Reading mutations in a nanobody designed against a DUF4286 protein

The target is a DUF4286 domain-containing protein from Pseudomonadota: MTEDRPWLHIVRVDVAPEVEAEFNRWYEEEHIPDLLGCPGWLSARRFVSDDGGPRYAAVYEIAGPWVYDTPEFAAVKGFRHLTPHIRNFQRQVLAPTGR

The starting nanobody, numbered sequentially along its chain, is: EVQLVESGGGLVQPGGSLRLSCAASGRISSKSLMAWYRQAPGKGRELVAGIAGSGRTIYADSVKGRFTISRDNAKNTLYLQMNSLRPEDTAVYYCAADLFGIGVLYIYREESYDYWGQGTLVTVSS

Here is the predicted structure of the unmutated complex.
Amino acid sequence: MTEDRPWLHIVRVDVAPEVEAEFNRWYEEEHIPDLLGCPGWLSARRFVSDDGGPRYAAVYEIAGPWVYDTPEFAAVKGFRHLTPHIRNFQRQVLAPTGR
Amino acid sequence: EVQLVESGGGLVQPGGSLRLSCAASGRISSKSLMAWYRQAPGKGRELVAGIAGSGRTIYADSVKGRFTISRDNAKNTLYLQMNSLRPEDTAVYYCAADLFGIGVLYIYREESYDYWGQGTLVTVSS
Repeated sequence: MTEDRPWLHIVRVDVAPEVEAEFNRWYEEEHIPDLLGCPGWLSARRFVSDDGGPRYAAVYEIAGPWVYDTPEFAAVKGFRHLTPHIRNFQRQVLAPTGR
Repeated sequence: EVQLVESGGGLVQPGGSLRLSCAASGRISSKSLMAWYRQAPGKGRELVAGIAGSGRTIYADSVKGRFTISRDNAKNTLYLQMNSLRPEDTAVYYCAADLFGIGVLYIYREESYDYWGQGTLVTVSS
């Protein structure tokens, strides 16, 4: 029953200005498609803050917390060389309230 | 900036115990994924134990029941309690951290770790 309703995976982050264009390109052209290819990753939308930080948000619907424990997800590369330029990283995993 | 500093290595007799410490600083937090790896002379580096931000742990089969990984979040310090030590445990032990890893299977992915310590030598010999 509750496994049928999506969970949310939300990331908020700032990025150093000198790599911002590369970060946005990578996120949209590689990272999101890689994640959406994993079992249980259902949708993704990106947002930019207009009134302070963290500047970027990525909001995903996921089938449940099991999605992190698949071999496909383990193969997704994270920020890699961008990691030193990432600031104020936040991540939330939110369960549905039961409707 | 991020630093990982290992300590607690040394010479110990077979059957003895050691506790390794890894002091973490900078952006490493209680939600970061951390692990101990080791490298014996002439061999590749291998996973010993890891702990995800959730608290879930993974151990190499060769150390299960003898080693315990733990984390003191107040001190931002990772520990490896090593009991019943054997000569084959002789290696340089490295602390590693993946700042943003969430899945427990990332513990196995040596290339996913963003930061590594310089290592501490453990020698098990009579």

Every structure here, and every verdict on whether a mutation strengthens, weakens or preserves binding, is computed rather than measured.

Is K31S, in the nanobody's CDR1, likely to hurt the interaction?

Result: No, it is predicted to help. The starting design has no reliable placement on the target, whereas the variant docks with the backbone of S31 hydrogen bonded to target R91. Removing a positive lysine near that arginine may ease repulsion. This variant becomes the template, the best design so far, on which the next round builds.

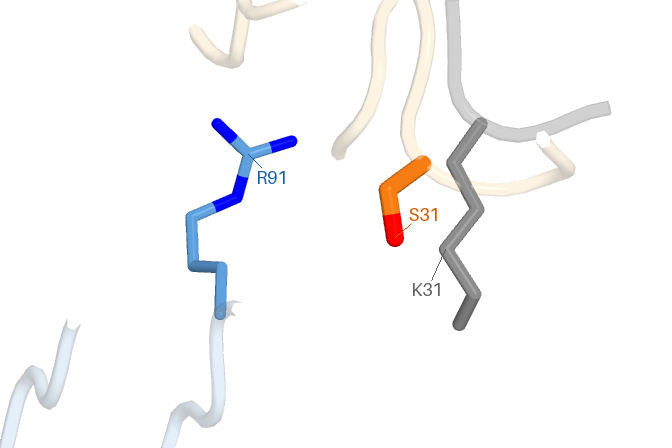
K31S beside target R91, with the old side chain gray, the new one orange and the target blue. These views use one predicted model apiece and draw its polar contacts as dashes; the text follows the consensus of the predictions, so the two can differ.

Which label fits G101L+L105I, both in CDR3: beneficial, detrimental or neutral?

Result: Strongly detrimental in the prediction, so the template stays. Binder G101 grazes target R91, and binder L105 rests against target D69, T70 and A74. The variant has no dependable docking. Added bulk at 101 or altered branching at 105 could be responsible.

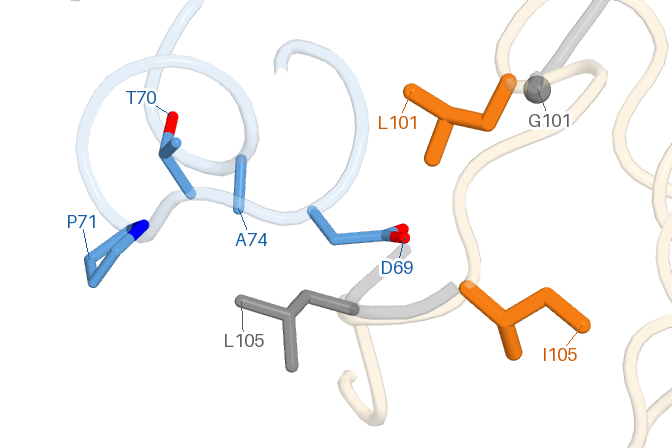
G101L+L105I laid onto the template's pose, with target D69, T70, P71 and A74.

Could R27I+F100Y, in CDR1 and CDR3, boost predicted binding?

Result: No, predicted binding falls sharply, and the pair is dropped. Binder R27 hydrogen bonds to the backbone of target T83 and I86, while binder F100 nestles against target F79, I86 and F89. The mutations remove hydrogen bond donors and bring a hydroxyl to a greasy patch. Either might explain why the variant finds no clear position.

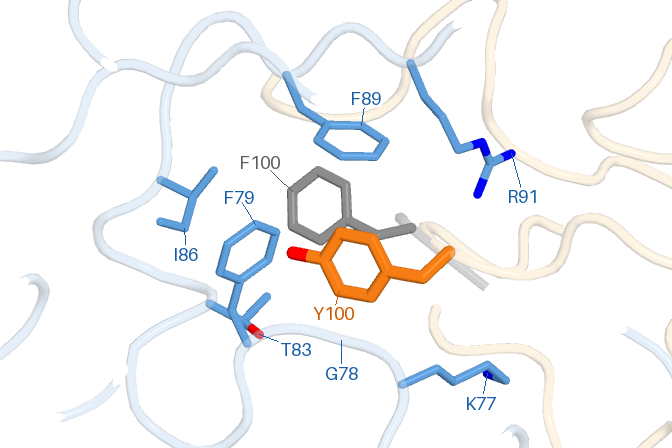
F100Y with nearby target residues, including F79, I86, F89 and R91.

Would one expect L99R, in CDR3, to bind less well than the template?

Result: Yes, much weaker binding is expected, with no trustworthy placement. Binder L99 only brushes target T83, but a long, positive arginine may fit poorly on a surface already rich in arginines. Leucine stays.

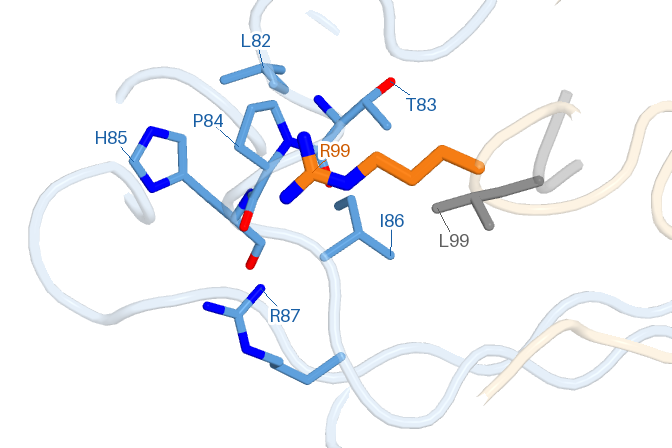
L99R laid onto the template's pose, with target residues L82 through R87.

Is F100V, in CDR3, positive, negative or null for predicted affinity?

Result: About null, as modelled. Valine keeps the packing against target F79 and F89 and the backbone hydrogen bond to target R91. It loses target I86, which binder L99 picks up. A smaller hydrophobic side chain thus seems adequate, but with no clear gain the template keeps F100.

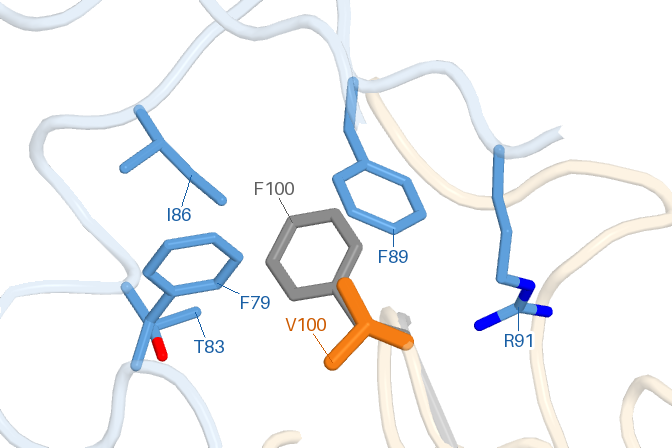
F100V with target F79, T83, I86, F89 and R91.

Is the CDR3 mutation V104N likely to harm the interaction?

Result: Yes, severe harm is predicted, and valine is retained. Binder V104 lies against target D69 and hydrogen bonds to it through the backbone. Asparagine could offer the same backbone bond, so the loss of a credible complex suggests that valine's shape or nonpolar surface matters.

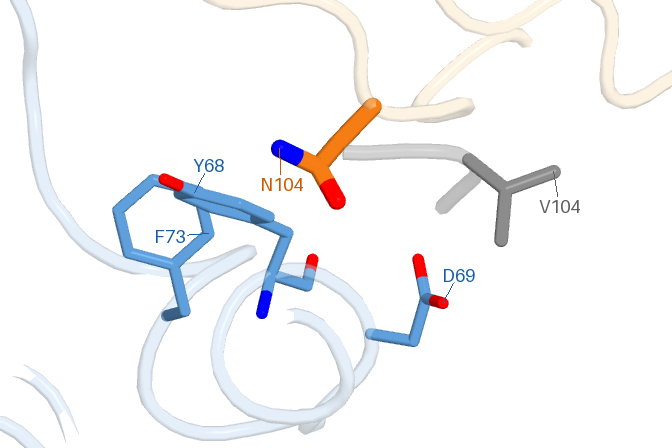
V104N laid onto the template's pose, with target Y68, D69 and F73.

Would you call G103L, in CDR3, beneficial, detrimental or neutral?

Result: Detrimental, by a wide computed margin. Binder G103 skims target Y68, D69 and F73, and with leucine the docking becomes uncertain. Light contact need not mean spare room, since a glycine may sit where no side chain fits. The template is unchanged.

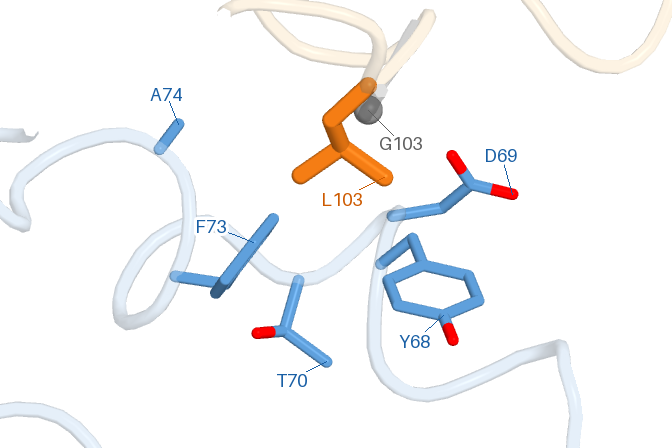
G103L laid onto the template's pose, with target residues including Y68, D69 and F73.

Could R109V+E111D, both in CDR3, strengthen modelled binding?

Result: Yes, predicted binding improves, and both mutations enter the template. Binder R109 hydrogen bonds to the backbone of target A74 but sits near the like charge of target R80. Valine leans on A74 without that repulsion. Binder E111 has no lasting contact, whereas D111 makes a backbone hydrogen bond to target R80.

Elsewhere, binder D114 gains a hydrogen bond to target T83, while binder S31 loses its bond to target R91 and binder L105 leaves target A74. Charge relief is a plausible reason for the gain, though neither mutation can be credited alone.

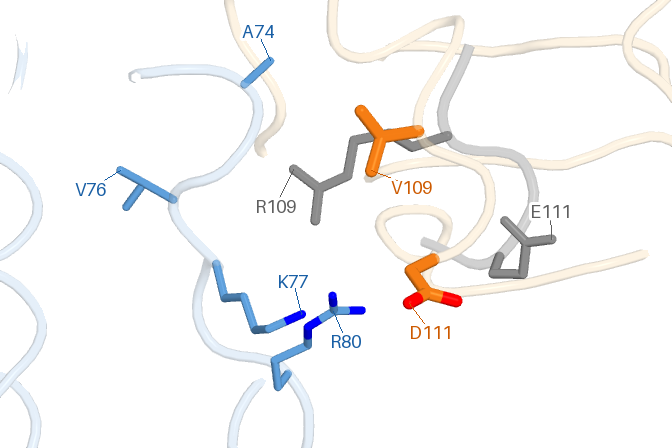
R109V+E111D with target A74, V76, K77 and R80.

Is R56F, in CDR2, expected to bind less well than the template?

Result: Yes, far weaker binding is predicted, so arginine stays. Binder R56 forms a salt bridge with target D69. An uncharged ring cannot replace that pairing, which may be why the variant has no convincing placement.

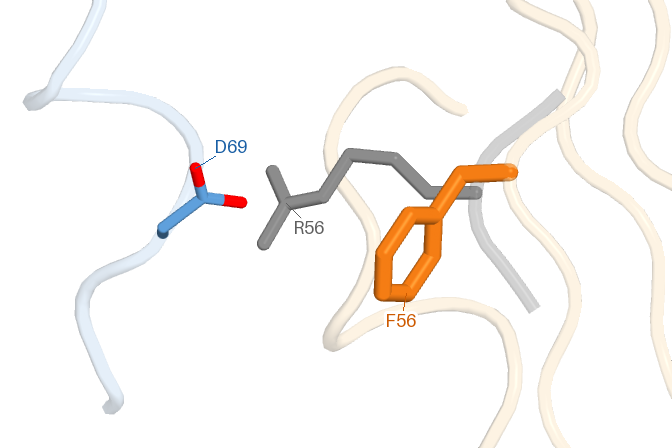
R56F beside target D69.

How would you rate L99G, in CDR3, for computed affinity: positive, negative or null?

Result: Strongly negative in the prediction, with no settled docking. The faint contact between binder L99 and target T83 hardly explains this. Since arginine also fares badly, leucine may help support the loop's shape, and it is kept.

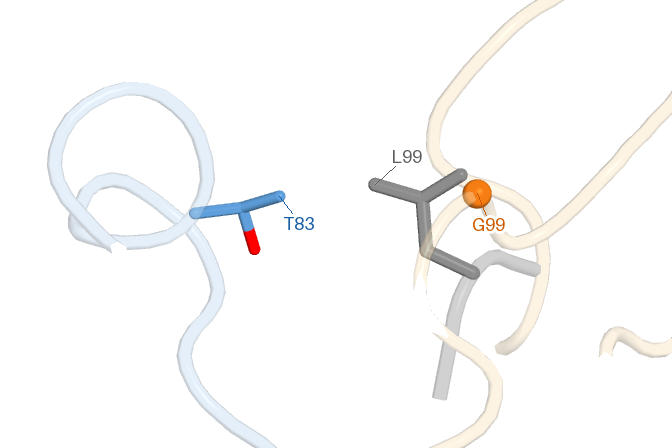
L99G laid onto the template's pose, beside target T83.

Is Y106P, in CDR3, likely to hurt the interaction?

Result: Yes, it is predicted to hurt greatly, and it is discarded. Binder Y106 presses against target F73 and A74 and hydrogen bonds to the backbone of target F73 and V76. Proline lacks the aromatic ring and any hydrogen bond donor, and it constrains the loop. Any of these could explain the loss of a reliable pose.

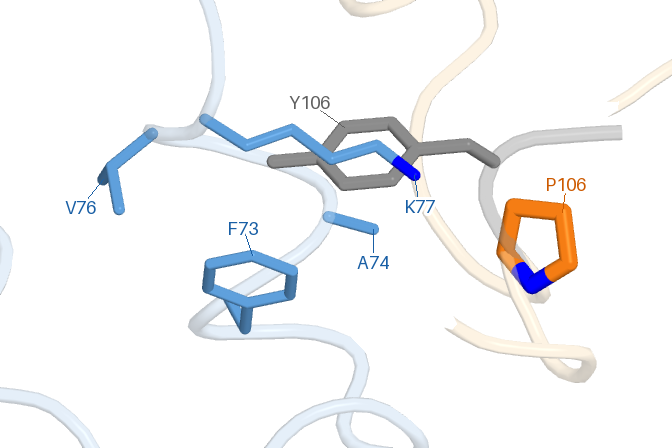
Y106P with target F73, A74, V76 and K77.

Which label suits I102Y, in CDR3: beneficial, detrimental or neutral?

Result: Detrimental as modelled, although the nanobody still docks. Binder I102 contacts target Y68, F73 and R91. Tyrosine keeps Y68 and R91 but trades F73 for target V93. The compact, nonpolar isoleucine apparently fits better against F73, and it remains.

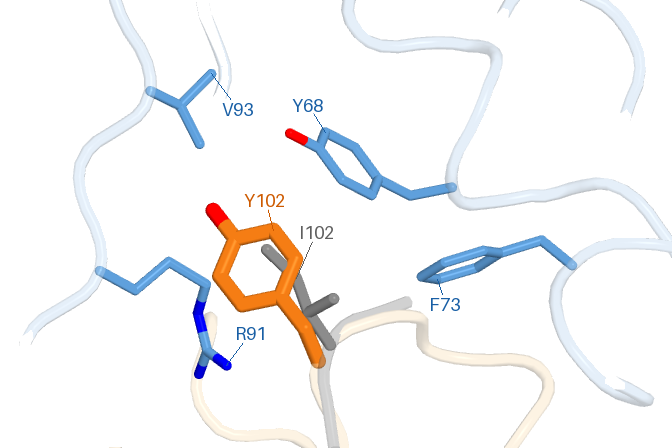
I102Y with target Y68, F73, R91 and V93.

Could R56S+G101R, in CDR2 and CDR3, improve predicted binding?

Result: No, computed binding drops steeply, and neither is kept. Serine cannot form binder R56's salt bridge with target D69, and replacing binder G101 puts bulk and positive charge near target R91. No dependable complex emerges, and the two effects cannot be separated.

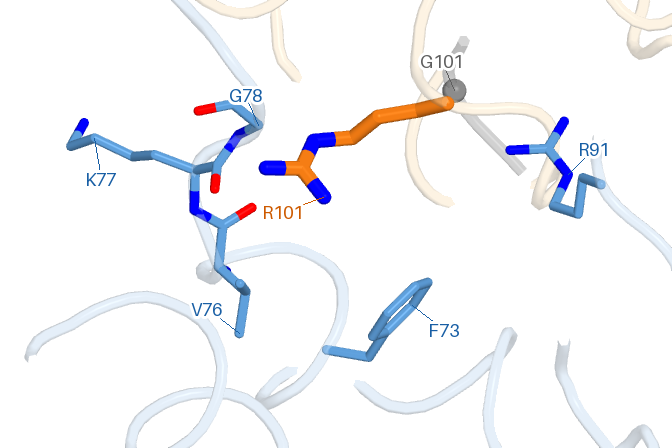
G101R laid onto the template's pose, with target F73, V76, K77, G78 and R91.

Would one expect R56Q, in CDR2, to bind less well than the template?

Result: Yes, much weaker binding is expected, with no clear placement. Glutamine is polar and fairly long, but neutral. Together with the phenylalanine result, this suggests that target D69 needs the charge or reach of binder R56, which stays.

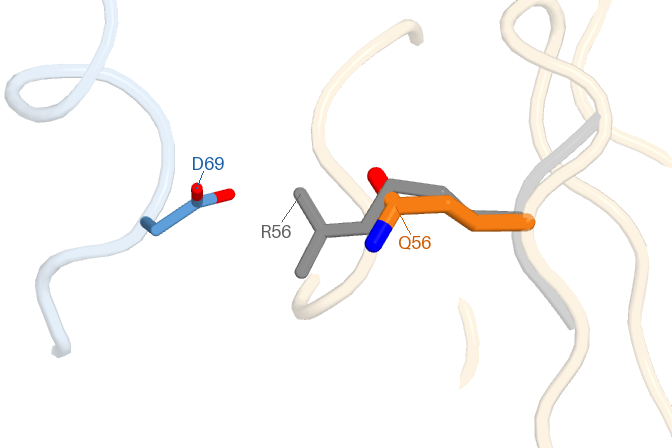
R56Q laid onto the template's pose, beside target D69.

Is G103A, in CDR3, positive, negative or null for predicted affinity?

Result: Heavily negative, as computed. Binder G103 now only grazes target Y68 and D69, yet a single added methyl group unsettles the docking, just as leucine does. Tight space, or a backbone turn that favors glycine, would explain both. Glycine is retained.

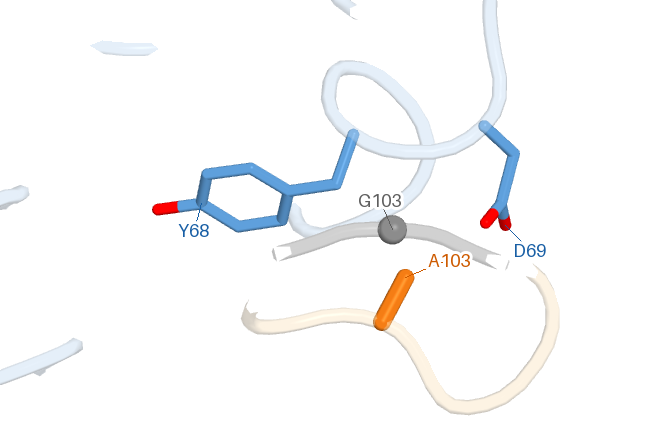
G103A with target Y68 and D69.

Is R27I alone, in CDR1, likely to damage the interaction?

Result: Yes, the predicted damage is large, and R27 stays. The nanobody still docks, but isoleucine makes no lasting contact in place of the hydrogen bonds to the backbone of target T83 and I86. Binder D114 also loses its bond to T83, while binder V104 gains a backbone bond to target D69. Arginine's hydrogen bonds seem to outweigh its closeness to the positive target R87.

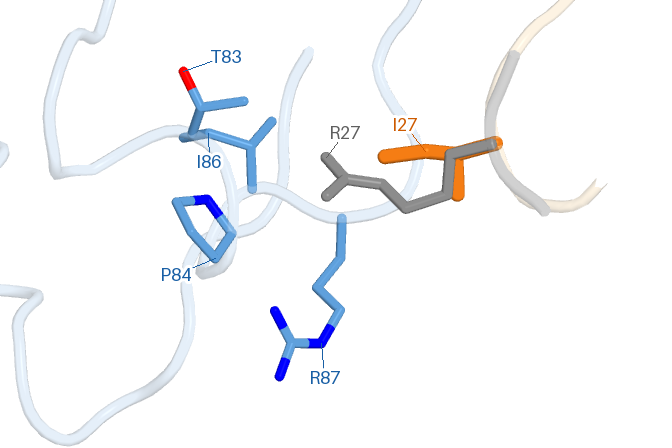
R27I with target T83, P84, I86 and R87.

Would you label S54D, in CDR2, beneficial, detrimental or neutral?

Result: Beneficial in the prediction, and it joins the template. Neither serine nor aspartate steadily touches the target. Binder V104 gains its backbone bond to target D69, but that also happens with R27I, so the contacts do not explain the improvement.

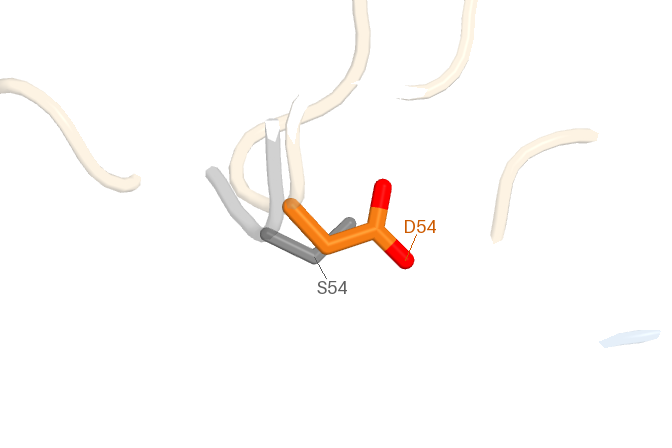
S54D, with no target residue close enough to be drawn.

The best design overall carries K31S+S54D+R109V+E111D. It is predicted to bind far better than the start, with moderate confidence in the modelled interface. Its sequence is: EVQLVESGGGLVQPGGSLRLSCAASGRISSSSLMAWYRQAPGKGRELVAGIAGDGRTIYADSVKGRFTISRDNAKNTLYLQMNSLRPEDTAVYYCAADLFGIGVLYIYVEDSYDYWGQGTLVTVSS

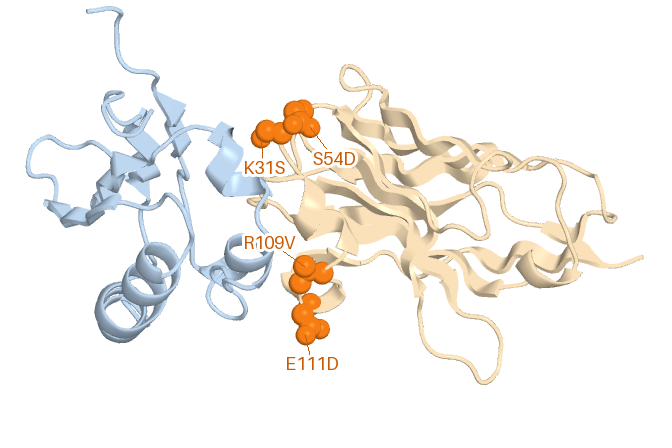
The final complex, with the target pale blue, the binder pale orange and the side chains that differ from the start as orange spheres.

For this target, the predictions favor a largely hydrophobic CDR3 flanked by polar anchors. Binder position 100 suits a nonpolar side chain, phenylalanine or valine, against target F79 and F89. Position 102 prefers isoleucine to tyrosine against target Y68 and F73. Binder V104 and L105 lie by target D69, and binder Y106 supplies both a ring and hydrogen bonds around target F73.

The favored anchors are binder R56, pairing with target D69, and binder R27, bonding to the target backbone at T83 and I86. Binder D111 bonds through its backbone to target R80, while binder L99, D114 and Y115 gather around target T83.

The predictions argue against replacing either anchoring arginine, putting asparagine at 104 or proline at 106, or treating lightly contacting binder residues such as L99 and G103 as free to change. More tentatively, they favor keeping G101 and avoiding positive charge near target R80 and R91.